Interviewer: The target is a bacterial polymerase beta nucleotidyltransferase domain-containing protein: MTVKLEYKEQLILIIHKYLPMATIYLFGSRARGDHSSTSDIDLAVDAGAPIAFSLLLKILSEIDGSTIPMKVDVVDMNSASEAIKESIKREGIIWTK

The starting binder is a nanobody, numbered sequentially along its chain: QVQLQESGGGLVQAGGSLRLSCAASGRTSSIVLYGWFRQAPGKEREFVAAIISRSGYTKYVDSVKGRFTISRDNSKNTVYLEMNSLKPEDTAVYYCGAILSYRHVDIFEEGFNYWGQGTQVTVSS

Backbone model:
Amino acid sequence: MTVKLEYKEQLILIIHKYLPMATIYLFGSRARGDHSSTSDIDLAVDAGAPIAFSLLLKILSEIDGSTIPMKVDVVDMNSASEAIKESIKREGIIWTK
Amino acid sequence: QVQLQESGGGLVQAGGSLRLSCAASGRTSSIVLYGWFRQAPGKEREFVAAIISRSGYTKYVDSVKGRFTISRDNSKNTVYLEMNSLKPEDTAVYYCGAILSYRHVDIFEEGFNYWGQGTQVTVSS
Repeated sequence: MTVKLEYKEQLILIIHKYLPMATIYLFGSRARGDHSSTSDIDLAVDAGAPIAFSLLLKILSEIDGSTIPMKVDVVDMNSASEAIKESIKREGIIWTK
Repeated sequence: QVQLQESGGGLVQAGGSLRLSCAASGRTSSIVLYGWFRQAPGKEREFVAAIISRSGYTKYVDSVKGRFTISRDNSKNTVYLEMNSLKPEDTAVYYCGAILSYRHVDIFEEGFNYWGQGTQVTVSS
């Protein structure tokens, strides 16, 4: 299991509270399957346009205040480097439509 | 507890370069975000650049994009600000800040829990 369903549901709810139309991808070690149970959760968010940095920080703040025990990172797909975009394209697992 | 100490400031001619360093000590593994701010005489402290500790994701104020680069060396617990193509309007005291919690996201300065003492950068024309 890449991410427990309860954590996935919480993360989608938090992100969609601020970005209701955004597509969310899981990437990194949990998407590749080479993770441990304590590995970070790496998410990429495609809101159709760059996310304002202050809004990204609000999302991270709400995640940080949740009961999810591992660290969660959120990358703005529309501000990411081409290398990161290719990584998500290659190994990303879509969480939303 | 986190302590931050800036270094690398000085006097430089317009068009020149400087590299600022911010050495972090104490509970550095708890830091989620580092930032650089600057304050010119008679002005409020303004955001310059930030880096998220875990991802390395960076953000810059528009006036420094393409000229300044924030980076981090995990092995030394040090954050850098490479400043190129310096202009007189970049003259300010530069402060390094650290966030251990994202609680105050609406106002960057208020969200920072720890600050260094500042380092003066002076750009002559």

Designer: All the structures and outcomes here are predictions, with no measurements behind them.

Interviewer: The first round is Y57S in the binder's CDR2. The starting design has no reliable pose to show what the tyrosine touches. Does Y57S do anything to binding at all?

Designer: Yes, it is predicted to strengthen it, and this variant becomes the template for further substitutions. The binder now takes a defined position, with its S57 against target F53. The tyrosine ring may have been hard to accommodate there.

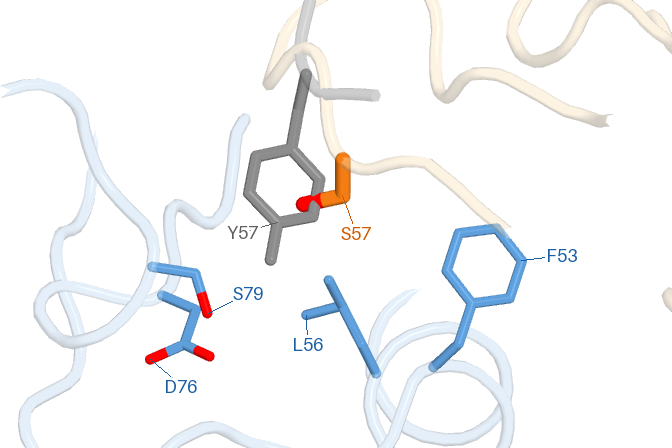
Y57S is shown with target F53, L56, D76 and S79, with the old side chain gray, the new one orange and target residues blue. In every panel, a dashed line is a polar contact in that particular model; some don't hold up in repeat predictions, and the text doesn't count them.

Interviewer: Binder I52, in CDR2, sits against target F53, L56, L57 and L60, while N113 in CDR3 has no consistent contact. Is I52L/N113D worth synthesizing if my goal is tighter binding?

Designer: No, it is expected to bind worse. The pose becomes uncertain, and this pair alone can't tell us which substitution is responsible.

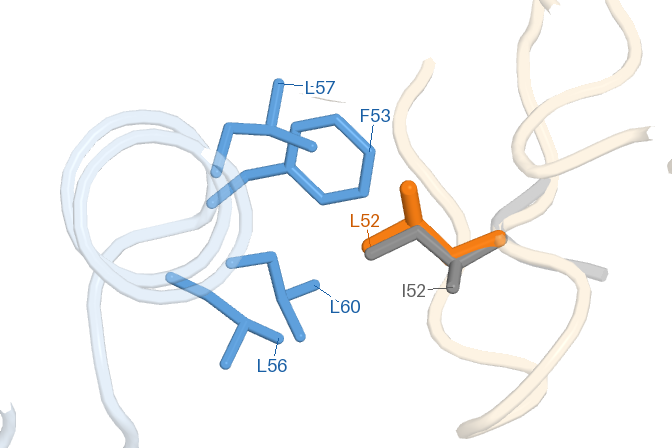
I52L is overlaid on the template's pose beside target F53, L56, L57 and L60.

Interviewer: Binder Y34, in CDR1, makes no lasting contact with the target. Is Y34M a neutral change?

Designer: No, it is predicted to be very detrimental, leaving no dependable pose. Target contacts don't explain that, though the ring might support the nanobody's own loops.

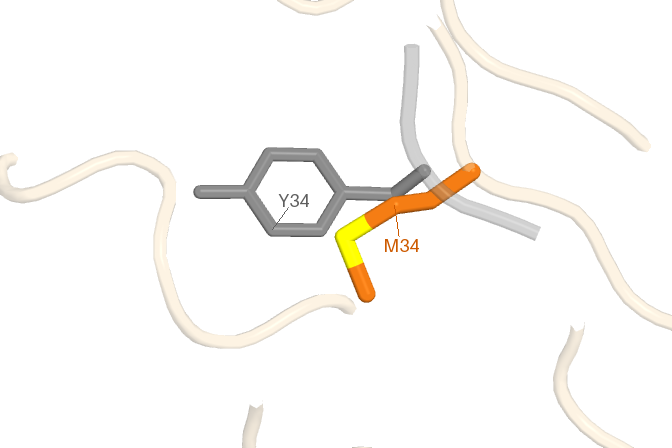
Y34M is shown with no target residue near enough to draw.

Interviewer: Binder Y102, in CDR3, lies against target L57, L60, S61 and D64, and its backbone hydrogen-bonds to that serine. Is Y102T likely to gain or lose affinity?

Designer: It is predicted to lose a great deal, and the binder can't be placed reliably. Threonine keeps the backbone atoms, but its short, branched side chain probably can't cover the helix as a ring does.

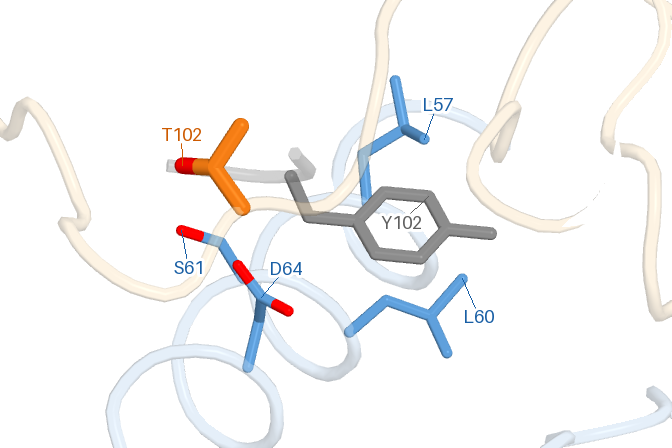
Y102T is overlaid on the template's pose beside target L57, L60, S61 and D64.

Interviewer: Binder R103 forms a salt bridge with target D64 and a hydrogen bond to its backbone. Does R103Y affect binding?

Designer: Yes, predicted binding is much weaker, with no clear pose. Tyrosine has no positive charge to pair with the aspartate, which is a plausible cause.

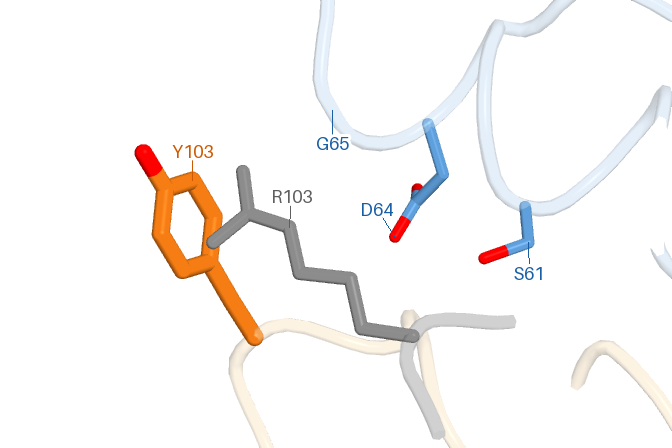
R103Y is overlaid on the template's pose beside target S61, D64 and G65.

Interviewer: Back to binder I52, on the patch formed by target F53, L56, L57 and L60. Is I52L worth making by itself?

Designer: No, it is expected to bind far worse, and its placement is again uncertain. Leucine is just as large and hydrophobic but branches one carbon farther out, so shape seems to matter. The earlier pair's loss needn't involve N113D at all.

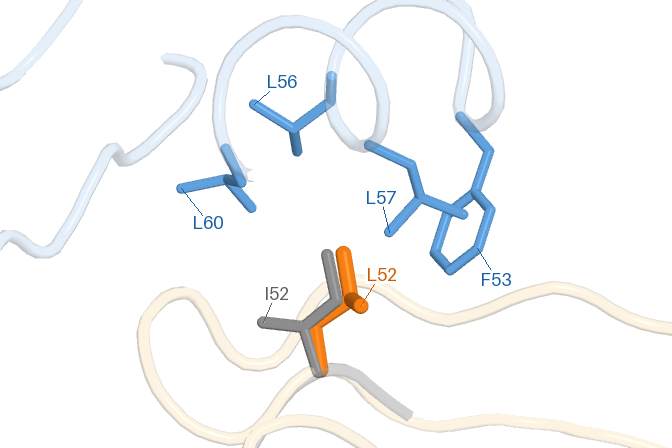
I52L alone is overlaid on the template's pose beside target F53, L56, L57 and L60.

Interviewer: Y102D replaces the binder's ring over target L57, L60, S61 and D64. Is that neutral for binding?

Designer: No, it is computed to be detrimental, and no firm pose emerges. Aspartate would put a negative charge near leucines and another aspartate. Since uncharged threonine also loses, the missing ring is the likelier shared cause.

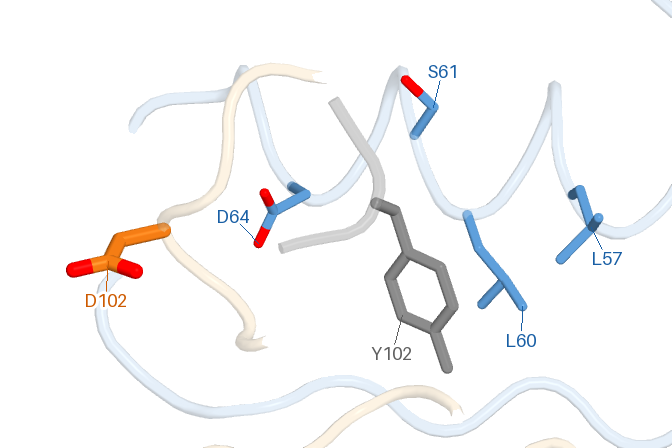
Y102D is overlaid on the template's pose beside target L57, L60, S61 and D64.

Interviewer: In CDR1, the backbone of binder S29 hydrogen-bonds to target K71, and binder L33 touches target F53. Assess whether S29R/L33F gains or loses affinity.

Designer: A large loss is predicted, with the pose unresolved. Arginine could repel the lysine, or phenylalanine could crowd target F53, but the two effects can't be separated.

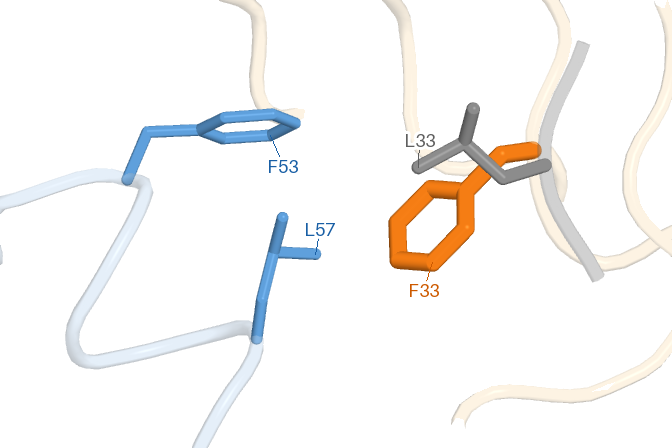
L33F is shown with target F53 and L57.

Interviewer: Binder S57 rests on target F53. Does S57Q do anything to binding?

Designer: Not really, it is predicted to be about neutral, so the template keeps serine. Glutamine contacts target F53 and L56 and hydrogen-bonds to the backbone of target I51. A longer side chain apparently fits, but the cost of holding it still may cancel the added contacts.

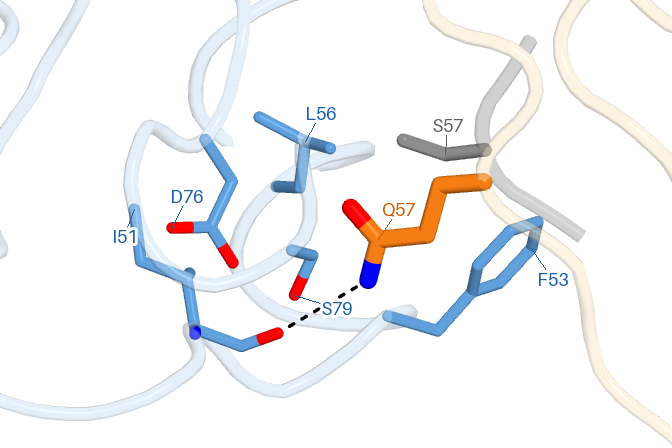
S57Q is shown with target I51, F53, L56, D76 and S79.

Interviewer: Binder V105, in CDR3, touches target L57, which binder I52 also meets, along with target F53, L56 and L60. Would I52L/V105I be worth synthesizing?

Designer: No, modelled binding is far worse, without a trustworthy pose. I52L does that alone, so we learn little about V105I.

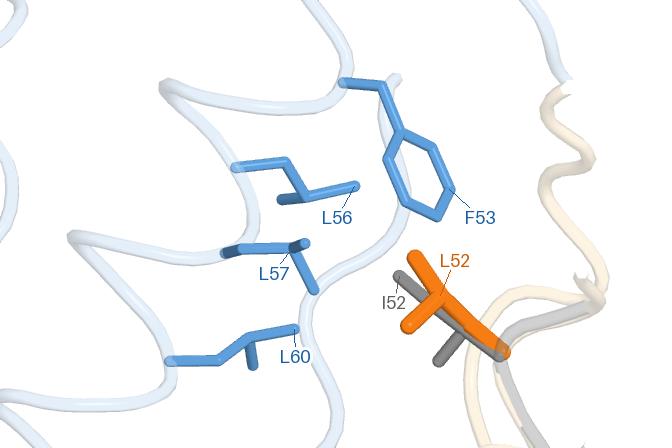
I52L from this pair is overlaid on the template's pose beside target F53, L56, L57 and L60.

Interviewer: Binder S101 hydrogen-bonds to target D64, the salt-bridge partner of binder R103. Is the swap S101R/R103S neutral?

Designer: No, it is predicted to hurt, and the binder's position becomes unclear. Net charge is unchanged, which suggests that the placement of these side chains matters, though either substitution could be responsible.

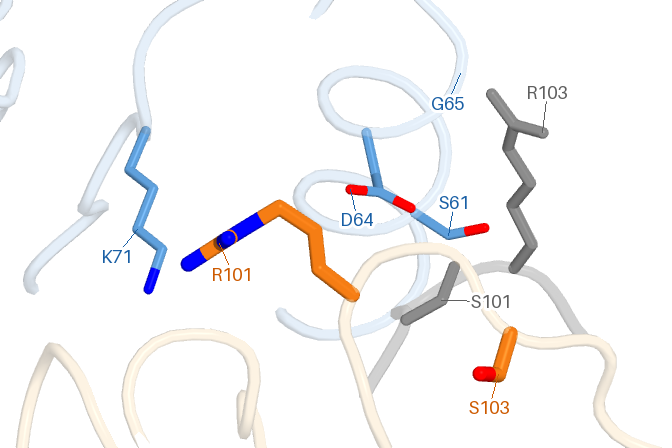
S101R/R103S is overlaid on the template's pose beside target S61, D64, G65 and K71.

Interviewer: Binder L33 leans on target F53. Would L33E gain or lose affinity?

Designer: It is expected to lose heavily, with no settled pose. Burying a carboxylate against a nonpolar ring probably strips away its water without offering a partner in return.

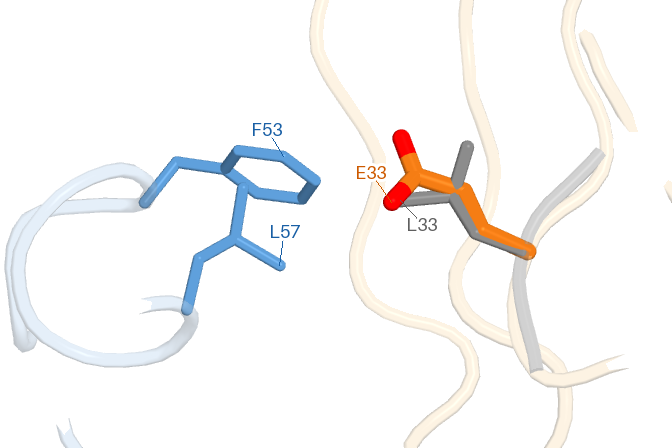
L33E is overlaid on the template's pose beside target F53 and L57.

Interviewer: Binder K59, in CDR2, contacts target F53, and binder V105 contacts target L57. Does K59G/V105I change binding?

Designer: Yes, it greatly strengthens predicted binding and becomes the template. Binder G59 only grazes target F53, while binder I105 reaches target S61 as well as L57. Elsewhere, binder A50 now meets target F53, binder L33 reaches target L57, and the backbone of binder H104 hydrogen-bonds to target S61. Binder S29 loses its bond to target K71, and binder I52 and S57 ease away from target L56 and F53, respectively.

Removing the lysine may let the helix settle differently while isoleucine fills more space beside it. Neither substitution appears alone, so neither can take the credit.

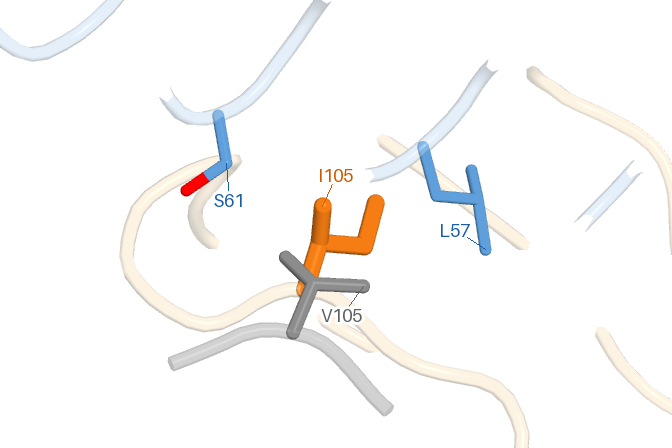
V105I is shown with target L57 and S61.

Interviewer: Binder I52 now touches target F53 and L57. Is I52M worth making for tighter binding?

Designer: No, it is predicted to bind worse, even though methionine also reaches target L56 and L60. Binder Y102 gains contact with target L57, and binder Y102 and R103 gain hydrogen bonds to target D64, but binder H104 loses its bond to target S61. Taken with leucine, this suggests the position prefers isoleucine's branching near the backbone.

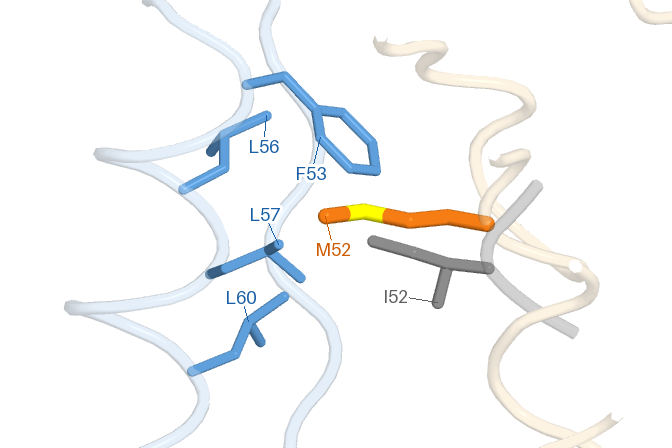
I52M is shown with target F53, L56, L57 and L60.

Interviewer: Binder A50, in CDR2, sits against target F53. Is A50L a neutral change?

Designer: No, it is computed to be strongly detrimental. Leucine still touches target F53, but binder L33 loses both target F53 and L57, and binder H104 loses its hydrogen bond. New bonds from binder S101 and Y102 to target D64 don't compensate. The extra bulk probably pushes the helix away from CDR1.

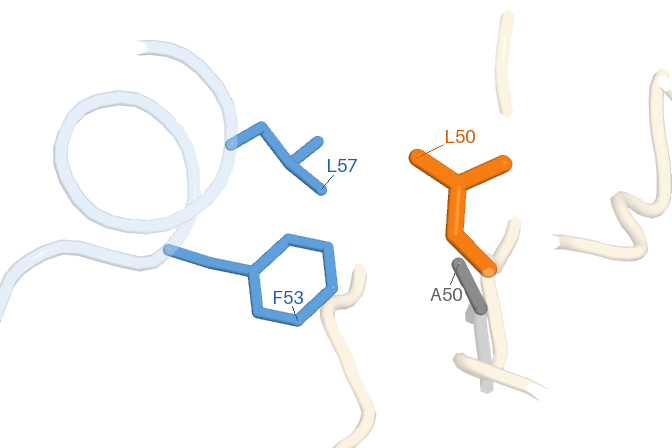
A50L is shown with target F53 and L57.

Interviewer: Binder S57 now only brushes target F53, L56 and V74. Is restoring tyrosine with S57Y likely to gain or lose affinity?

Designer: The prediction is a large loss. Tyrosine contacts target F53, L56, D76 and S79, but binder R54 no longer rests on target D40, and binder H104 again loses its bond to target S61. The rigid ring seems to make its contacts at the expense of the wider fit.

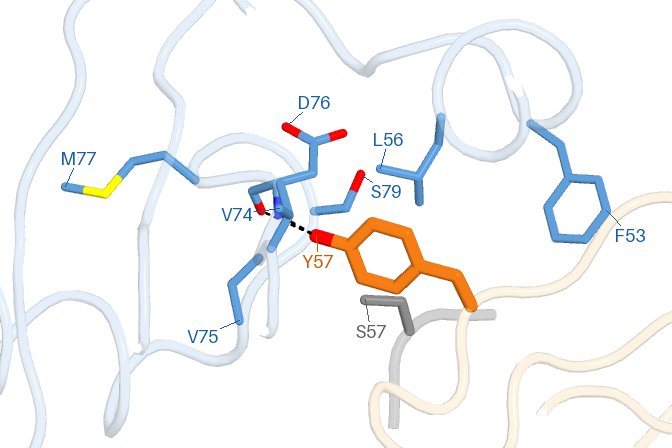
S57Y is shown with target F53, L56, V74, V75, D76, M77 and S79.

Interviewer: Binder S55, in CDR2, skims the target strand at D73, V74 and V75. Does S55T do anything to binding?

Designer: Yes, it is predicted to strengthen it, and it joins the template. Threonine nestles against target D73 and V75, probably because its extra methyl fills a small gap. Binder R54 loses its packing against target D40 and comes near the like-charged target K71, apparently at a tolerable cost.

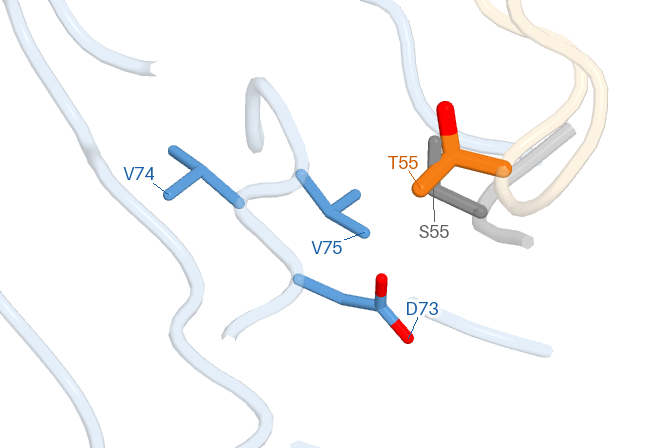
S55T is shown with target D73, V74 and V75.

Interviewer: Which design comes out best overall?

Designer: S55T/Y57S/K59G/V105I, which has a confidently modelled interface and is predicted to bind far better than the start: QVQLQESGGGLVQAGGSLRLSCAASGRTSSIVLYGWFRQAPGKEREFVAAIISRTGSTGYVDSVKGRFTISRDNSKNTVYLEMNSLKPEDTAVYYCGAILSYRHIDIFEEGFNYWGQGTQVTVSS

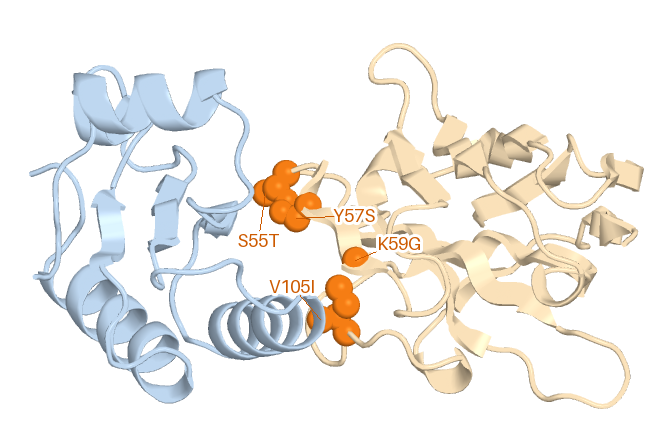
The whole final complex shows the target in pale blue, the binder in pale orange and the side chains that differ from the start as orange spheres.

Interviewer: What does this target want from a binder?

Designer: The predictions favor a closely fitted nonpolar surface over the target helix bearing F53, L56, L57 and L60. Binder L33, A50, I52 and I107 surround target F53, while binder I105 covers target L57 and S61. On the binder, they favor leucine at 33, a small side chain at 50, isoleucine at 52, and G59 together with I105.

Farther along the helix, they favor the ring of binder Y102 over target L60 and D64, with its backbone bonded to target S61. At the strand and loops, binder T55 meets target D73 and V75, and binder R54 supplies a positive charge for salt bridges to target D40 and D73. Binder Y34 and R103 also look worth keeping, although neither is among the final design's main contacts.

They disfavor a negative charge at binder position 33, bulk at 50, leucine or methionine at 52, tyrosine at 57 and short replacements at 102. Extra contacts at one position are a poor guide when the surrounding fit suffers.